The binder covered a mostly helical surface on a winged helix-turn-helix transcriptional regulator from the Terrabacteria group. This surface combined small and nonpolar side chains near the target's N terminus with a later stretch presenting tyrosine, lysine and hydroxyl-bearing residues, and it extended to a lysine on a strand.

Target sequence: MDYGTCAAVCNVLSDATRLKIVDMLSCEEMCACDLLEHLEISQSTLSYHMKALTSCGLVLGEKQGPWMRYHLDTTRFEELARYIGHLSMEKEDCICEAAKRNCADSIKVNEQMEEKK

Starting nanobody (VHH): QVQLVETGGGLVQAGGSLRLSCATSGFTSDRFIAGWYRQAPGKERELVASIFSNGVPIYADSVKGRFTISRDNAKNTISLEMNSLKPDDTAVYYCNILDLDYEGEENWGQGTQVTVSS

This is the structural model for those sequences.
Amino acid sequence: MDYGTCAAVCNVLSDATRLKIVDMLSCEEMCACDLLEHLEISQSTLSYHMKALTSCGLVLGEKQGPWMRYHLDTTRFEELARYIGHLSMEKEDCICEAAKRNCADSIKVNEQMEEKK
Amino acid sequence: QVQLVETGGGLVQAGGSLRLSCATSGFTSDRFIAGWYRQAPGKERELVASIFSNGVPIYADSVKGRFTISRDNAKNTISLEMNSLKPDDTAVYYCNILDLDYEGEENWGQGTQVTVSS
């Protein structure tokens, strides 16, 4: 995963209804009728949200007989979560490596933080 | 109102190439996901490739390495370059564009027929 892909997927998740749908699907695989019972939206609005979620690869839909069922792609979601977590971690291979010689004050701050622990 | 016009379909031999084009009009959002879909006879419409407003593409596993989605914002077009075509790629191809801040009904055009012969 890279900055562009992460930003694109986060852009799809930047909607309260889509976040709630993801949360509901974390509990179990659901059909559209199950989702509608817990949401105050029309069927056409739900269809629009599900197309956004499936188009970015976070949700998978499959036909089981006459019904569409949805579930999270847990591998994709774990990949996103690890990437976001890694962005905030202190790293030896930090993107600002060329700026380290300009960060003499940050070295002092890090030493103070380690001593205060 | 968003209008979508697909062009570039045709009959092609297996292993051949085609380039589909989708003209979009009436769409003004900068937060979107666009895609190409296909529907073979007797099957459900399926996603082939997506492209986000920031230019990042996503592909279905069945087309990875063979198809390329691209977008020209100045011309309001979404393209699908299809290489190494297989008979299983035979379908009507549709484009679509989703405003991520919009709620409403989806609209589909007539699509463009792609037929891959062996």

Residues are numbered sequentially along each chain, without an antibody numbering scheme. At the start, the binder's CDR2 lay against target G4, T5, A8, V12, S55 and C56. CDR1 reached target N11, CDR3 covered target T45, Y48, K51 and A52, and framework E44 formed a salt bridge with target K63. All structures and effects on binding came from computation, and none was measured. Each design was compared with the best one so far, called the parent.

## Design 1: Y102K

With Y102K in CDR3, computed binding went up. The tyrosine had rested against target Y48, whereas the lysine hydrogen-bonded to it through its backbone. Nearby, binder L100 gained a backbone hydrogen bond to Y48, and binder E103 began bonding to target T45. Removing the ring may have let the loop settle into better hydrogen-bonding geometry. This design became the parent.

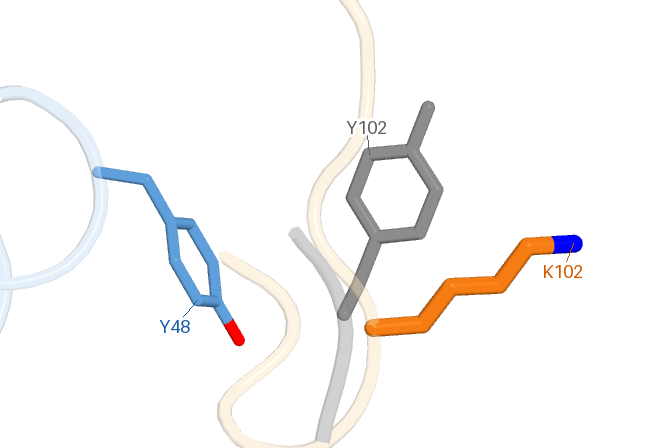
Y102K beside target Y48, with the old side chain in gray, the new one in orange and the target in blue. Each close-up shows one of several predicted models, with close polar atoms joined by dashes; the text counts only contacts that most of the models share.

## Design 2: I58F

Changing CDR2 by I58F improved predicted binding. Isoleucine had touched only target C56, while phenylalanine also reached T5, A8 and V9. A broad ring plausibly covered these small side chains more fully. Contacts shifted elsewhere too: binder R31 moved away from the like charge of target R18, and binder L100 lost its hold on target V12 and R18. I58F was carried forward.

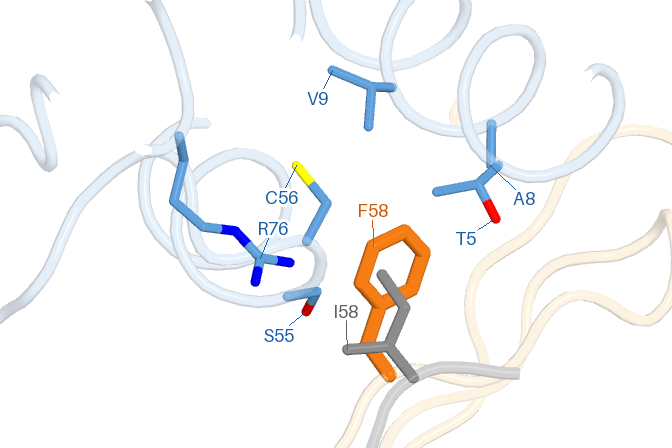
I58F among target T5, A8, V9 and C56.

## Design 3: E105N

E105N, in CDR3, left predicted binding essentially unchanged. Neither glutamate nor asparagine made a lasting contact with the target, which probably explains why removing the charge mattered little. The parent was retained.

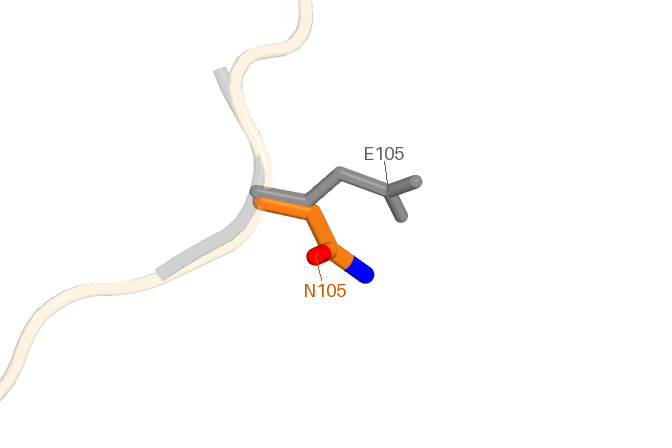
E105N, with no target residue near enough to be drawn.

## Design 4: S50V

The CDR2 change S50V was about level with the parent by the score. The serine had hydrogen-bonded to the backbone of target S55, and valine, which has no hydroxyl, only grazed that residue. Either the bond was worth little or other shifts, such as binder E103 engaging target H49, may have offset its loss. Serine stayed.

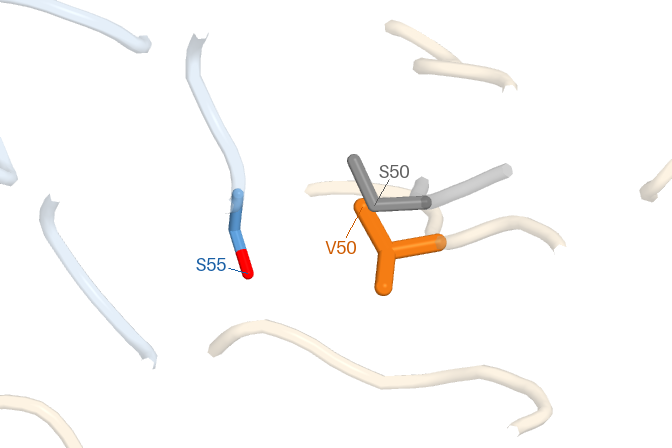
S50V next to target S55.

## Design 5: R31S/S53A/V56T/E105N

The combination R31S/S53A/V56T/E105N was predicted to bind better. In CDR1, arginine had bonded to target S14 and the backbone of N11, and the shorter serine bonded to the N11 side chain. In CDR2, threonine kept valine's packing against target G4, T5 and A8 and added a hydrogen bond to the G4 backbone. Threonine has nearly valine's shape, so it can offer a hydroxyl in the same space.

Binder positions 53 (CDR2) and 105 (CDR3) had no stable contact before or after. Positions 31 and 56 were thus the likelier contributors, though neither change was isolated. All four changes passed into the new parent.

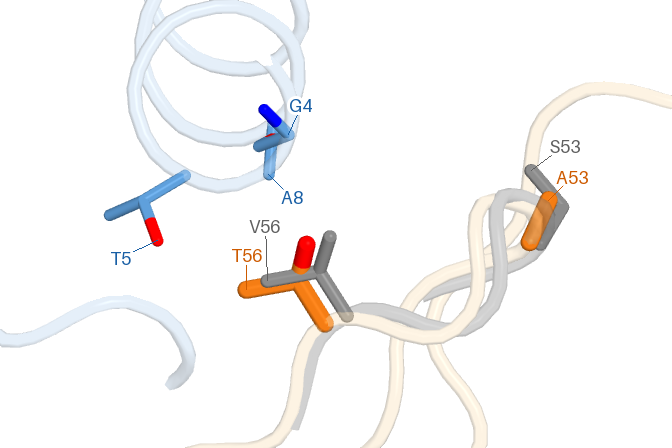
V56T and S53A, with target G4, T5 and A8.

## Design 6: K102E

Reversing a CDR3 charge with K102E made no appreciable difference to computed binding. In this parent the lysine only brushed target Y48, and glutamate bonded to it through the backbone, which needs no particular side chain. This suggested that the earlier gain from Y102K owed little to positive charge. Lysine was kept.

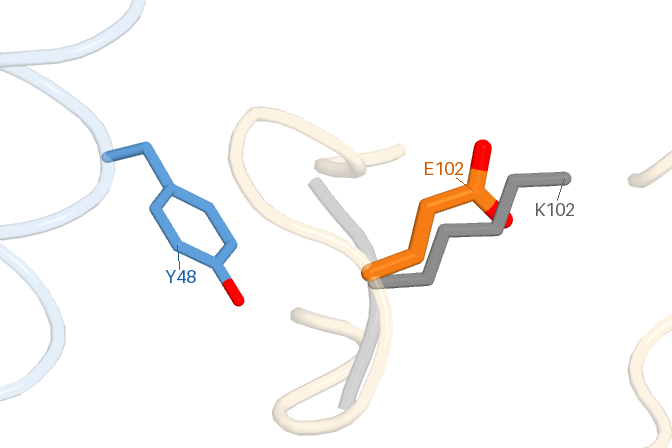
K102E alongside target Y48.

## Design 7: E103V

Predicted binding held steady with E103V in CDR3. Glutamate had hydrogen-bonded to target T45 and lain against T45 and Y48, while valine leaned on target Y48 and H49. Nonpolar contact with these rings may have made up for the lost bond. The change was not adopted.

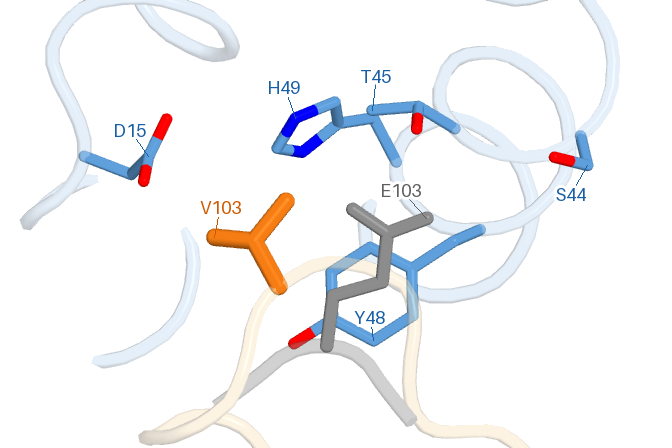
E103V near target T45, Y48 and H49.

## Design 8: T56L

With T56L in CDR2, computed binding went down sharply. Leucine touched only target T5, giving up threonine's packing against G4 and A8 and its bond to the G4 backbone. Binder framework L47 also lost contact with target S55. The longer side chain, lacking a hydroxyl, probably could not sit as close to this helix, and threonine remained.

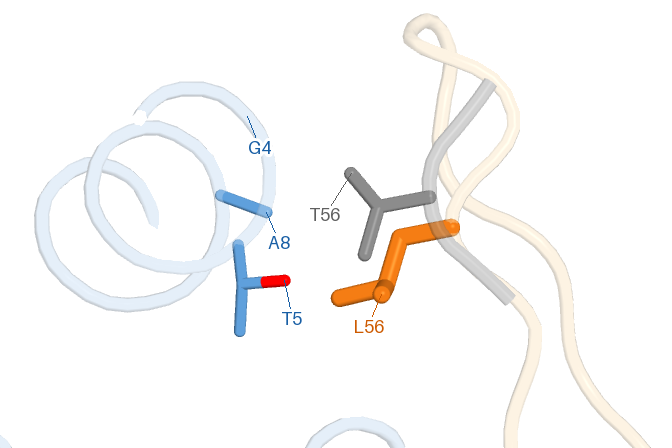
T56L with target G4, T5 and A8.

## Design 9: I33F/F52L/L98I/L100F

I33F/F52L/L98I/L100F, spanning all three CDRs, was predicted to bind far worse. In the parent, binder I33 had met target A52 and S55, and binder F52 had covered target A8, V12 and C56. In CDR3, L98 had lain against target Y48, K51 and A52, and L100 against target N11.

The variant could not be placed reliably on the target, so there were no new contacts to interpret. Every replacement was hydrophobic, which suggested that shape mattered as well, but no single change could be blamed. The parent stood.

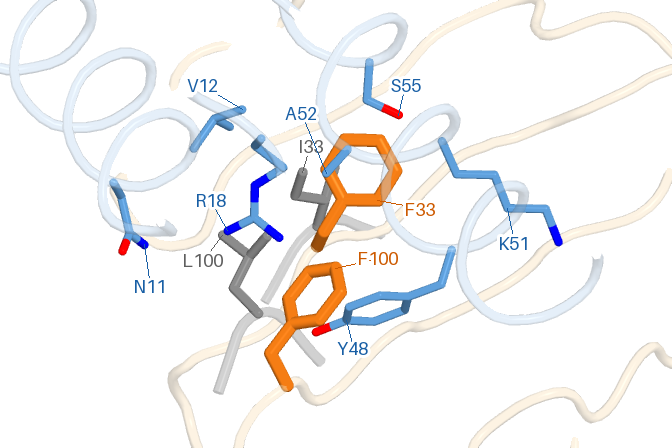
L100F and I33F laid onto the parent's pose, near target N11, V12, A52 and S55.

## Design 10: S31F/L100F/K102G/E103D

Predicted binding was greatly reduced by S31F/L100F/K102G/E103D. In CDR1, phenylalanine lost serine's hydrogen bond to target N11. In CDR3, F100 merely skimmed target N11, where leucine had packed, and G102 stayed marginal at target Y48. Binder D103 gave up glutamate's contacts with target T45 and Y48 for a faint touch on S44. Both loops seemed to have loosened, although the individual effects could not be separated. None of these changes was kept.

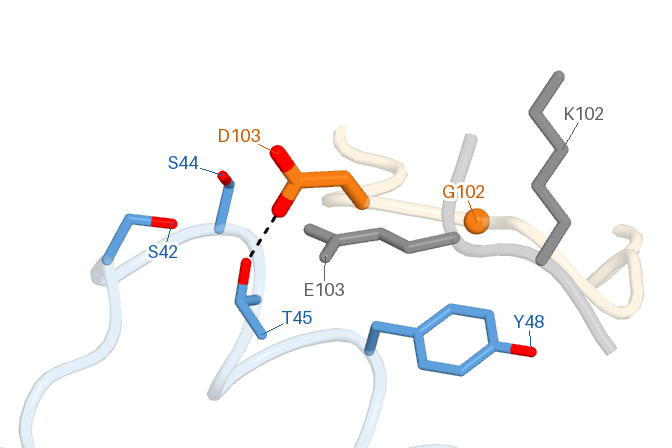
E103D and K102G, with target S44, T45 and Y48.

## Design 11: F52L

On its own, the CDR2 change F52L was expected to reduce affinity. Leucine still met target A8 and C56 but no longer reached V12, and binder T56 lost its bond to target G4 and its contact with A8. Binder I33 picked up target V12, evidently without making good the loss. The full ring appeared to span this nonpolar patch and steady the loop around it, and phenylalanine stayed.

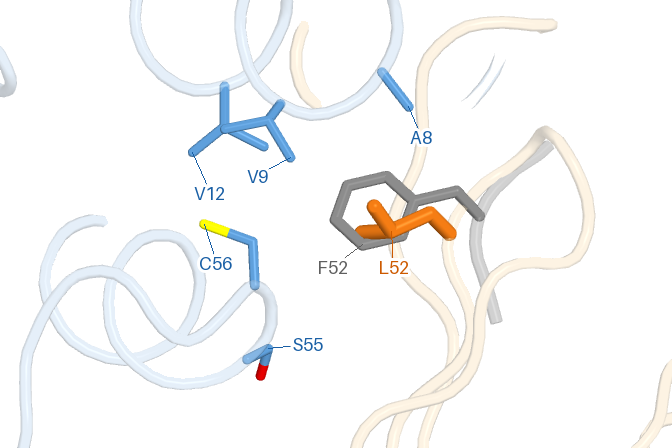
F52L facing target A8, V12 and C56.

## Design 12: L98T

L98T, in CDR3, was inferior by the score. Leucine had stretched across target Y48, K51 and A52, but threonine touched only Y48. The salt bridge from binder E106 to target K51 also disappeared, although binder Y37 and N96 gained contact with that lysine. A tyrosine ring, an alanine and a lysine's hydrocarbon stem make a greasy surface, which likely suited leucine better than a short polar residue. The change was dropped.

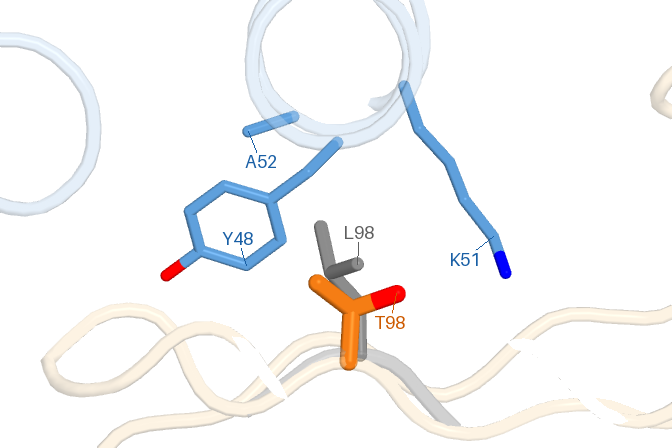
L98T beside target Y48, K51 and A52.

## Design 13: S31G

With S31G in CDR1, computed binding went down. Serine had hydrogen-bonded to target N11, whereas glycine made no persistent contact. The missing bond was the simplest explanation, though glycine may also have made the loop more flexible. The parent kept its serine.

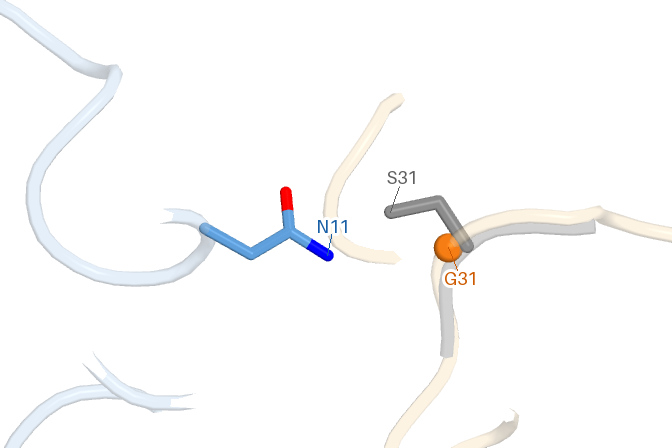
S31G next to target N11.

## Design 14: T56I/F58I/L98D/E103Y

T56I/F58I/L98D/E103Y was far inferior by the score. The parent's CDR2 had used T56 against target G4, T5 and A8, and F58 against target C56. Its CDR3 had used L98 and E103 to cover the region around target T45, Y48 and K51. No trustworthy model of the new complex emerged, so contacts could not explain the result. Putting a charged aspartate on leucine's nonpolar site was one plausible cost among several. The set was discarded.

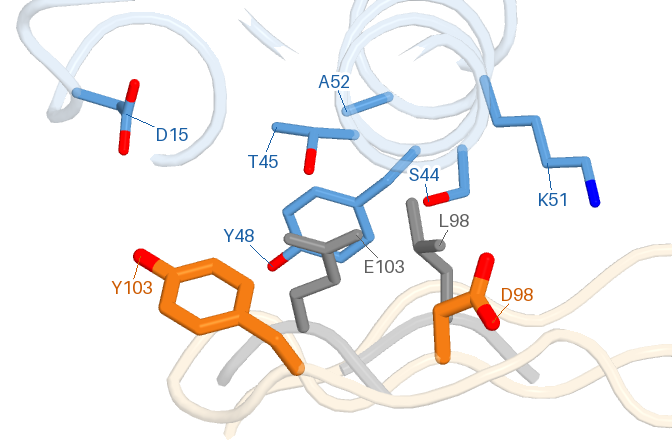
E103Y and L98D laid onto the parent's pose, near target T45, Y48, K51 and A52.

## Design 15: F58L

The CDR2 variant F58L was predicted to bind worse. Both side chains rested on target C56, and the wider contacts that phenylalanine made in design 2 were already absent from this parent. The contacts therefore did not account for the drop, although the ring had now outperformed both isoleucine and leucine. Phenylalanine was retained.

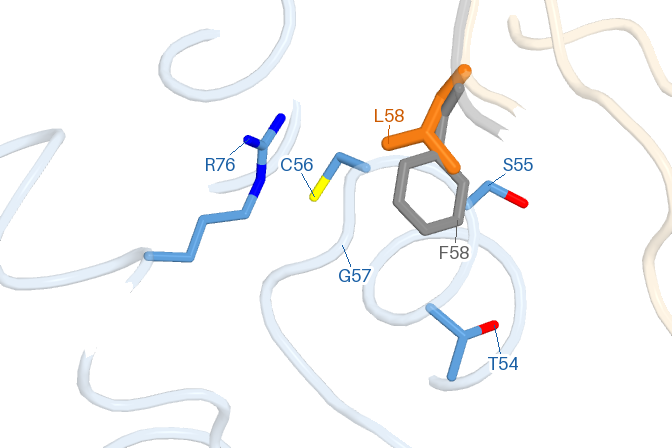
F58L among target S55, C56, G57 and R76.

## Design 16: S31R/F52L/T56V/D99N

Together, S31R/F52L/T56V/D99N reduced predicted binding. The CDR1 arginine still bonded to target N11 but brought its positive charge close to target R18. In CDR2, L52 kept only target A8, and V56 preserved threonine's packing without the bond to target G4. In CDR3, N99 maintained aspartate's backbone bond to target Y48. F52L had been unfavorable alone and probably contributed, while the share of the others was unclear. The parent did not change.

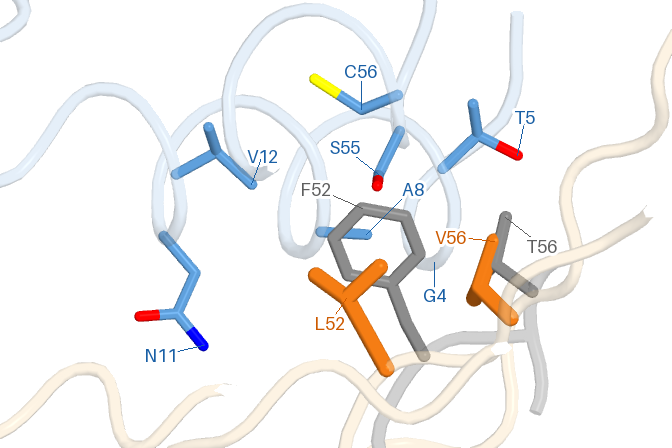
T56V and F52L, with target G4, T5, A8, V12 and C56.

## Design 17: S31R/T56V/F58I/K102E

S31R/T56V/F58I/K102E was expected to reduce affinity. Binder R31 again sat near the like charge of target R18, and binder V56 lost the bond to target G4 and contact with A8. Binder I58 still touched target C56, and the backbone of binder E102 bonded to target Y48. Binder L100 regained target V12 and R18. Since K102E alone had been neutral, the three reversions to starting residues were the likelier cause. The changes were not carried forward.

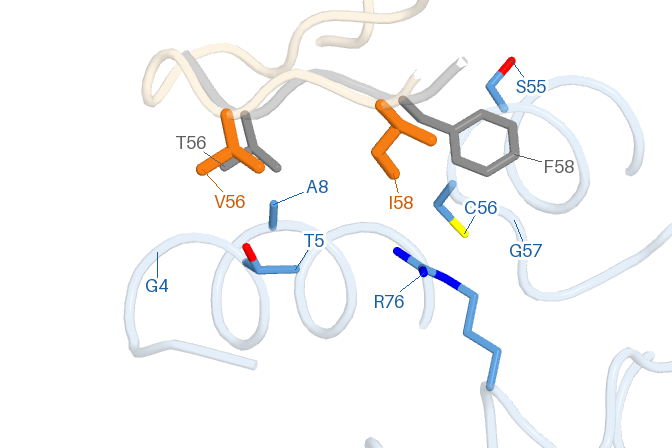
F58I and T56V, with target G4, T5, A8 and C56.

## The final design

The best overall was design 5, which carried R31S/S53A/V56T/I58F/Y102K/E105N relative to the start. It was predicted to bind far better than the starting nanobody, and its interface was modelled with confidence.

Final sequence: QVQLVETGGGLVQAGGSLRLSCATSGFTSDSFIAGWYRQAPGKERELVASIFANGTPFYADSVKGRFTISRDNAKNTISLEMNSLKPDDTAVYYCNILDLDKEGNENWGQGTQVTVSS

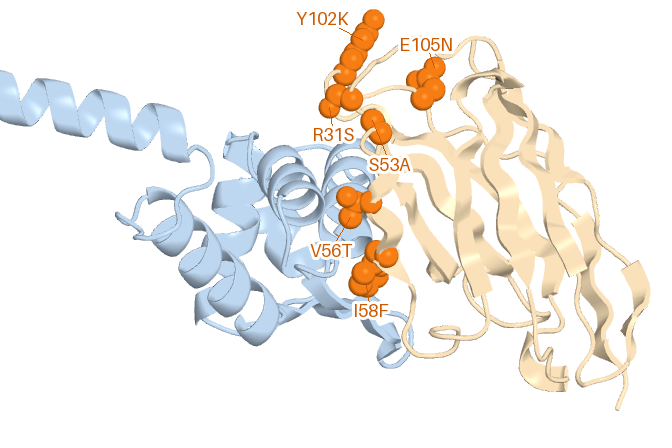
The whole final complex, with the target in pale blue, the binder in pale orange and the side chains that differ from the start as orange spheres.

## What this target wants from a binder

The predictions favored a CDR2 that fitted closely over the target's small residues. That meant phenylalanine at binder position 52 across target A8, V12 and C56, another at position 58 against target C56, and a compact threonine at position 56 that could both pack and bond to the target G4 backbone. Elsewhere they favored leucine at binder position 98 over target Y48, K51 and A52, and a small hydrogen-bonding serine at position 31 facing target N11. Salt bridges from binder E44 and E106 to target K63 and K51 were also present, but those binder residues were never varied.

Binder positions 50, 103 and 105 tolerated the single changes tried, and position 102 accepted either charge in place of tyrosine. The predictions argued against replacing either CDR2 ring with an aliphatic side chain, lengthening position 56 to leucine, making position 98 small and polar, or removing the side chain at position 31. They also disfavored changing several packing residues at once, even when every replacement was hydrophobic.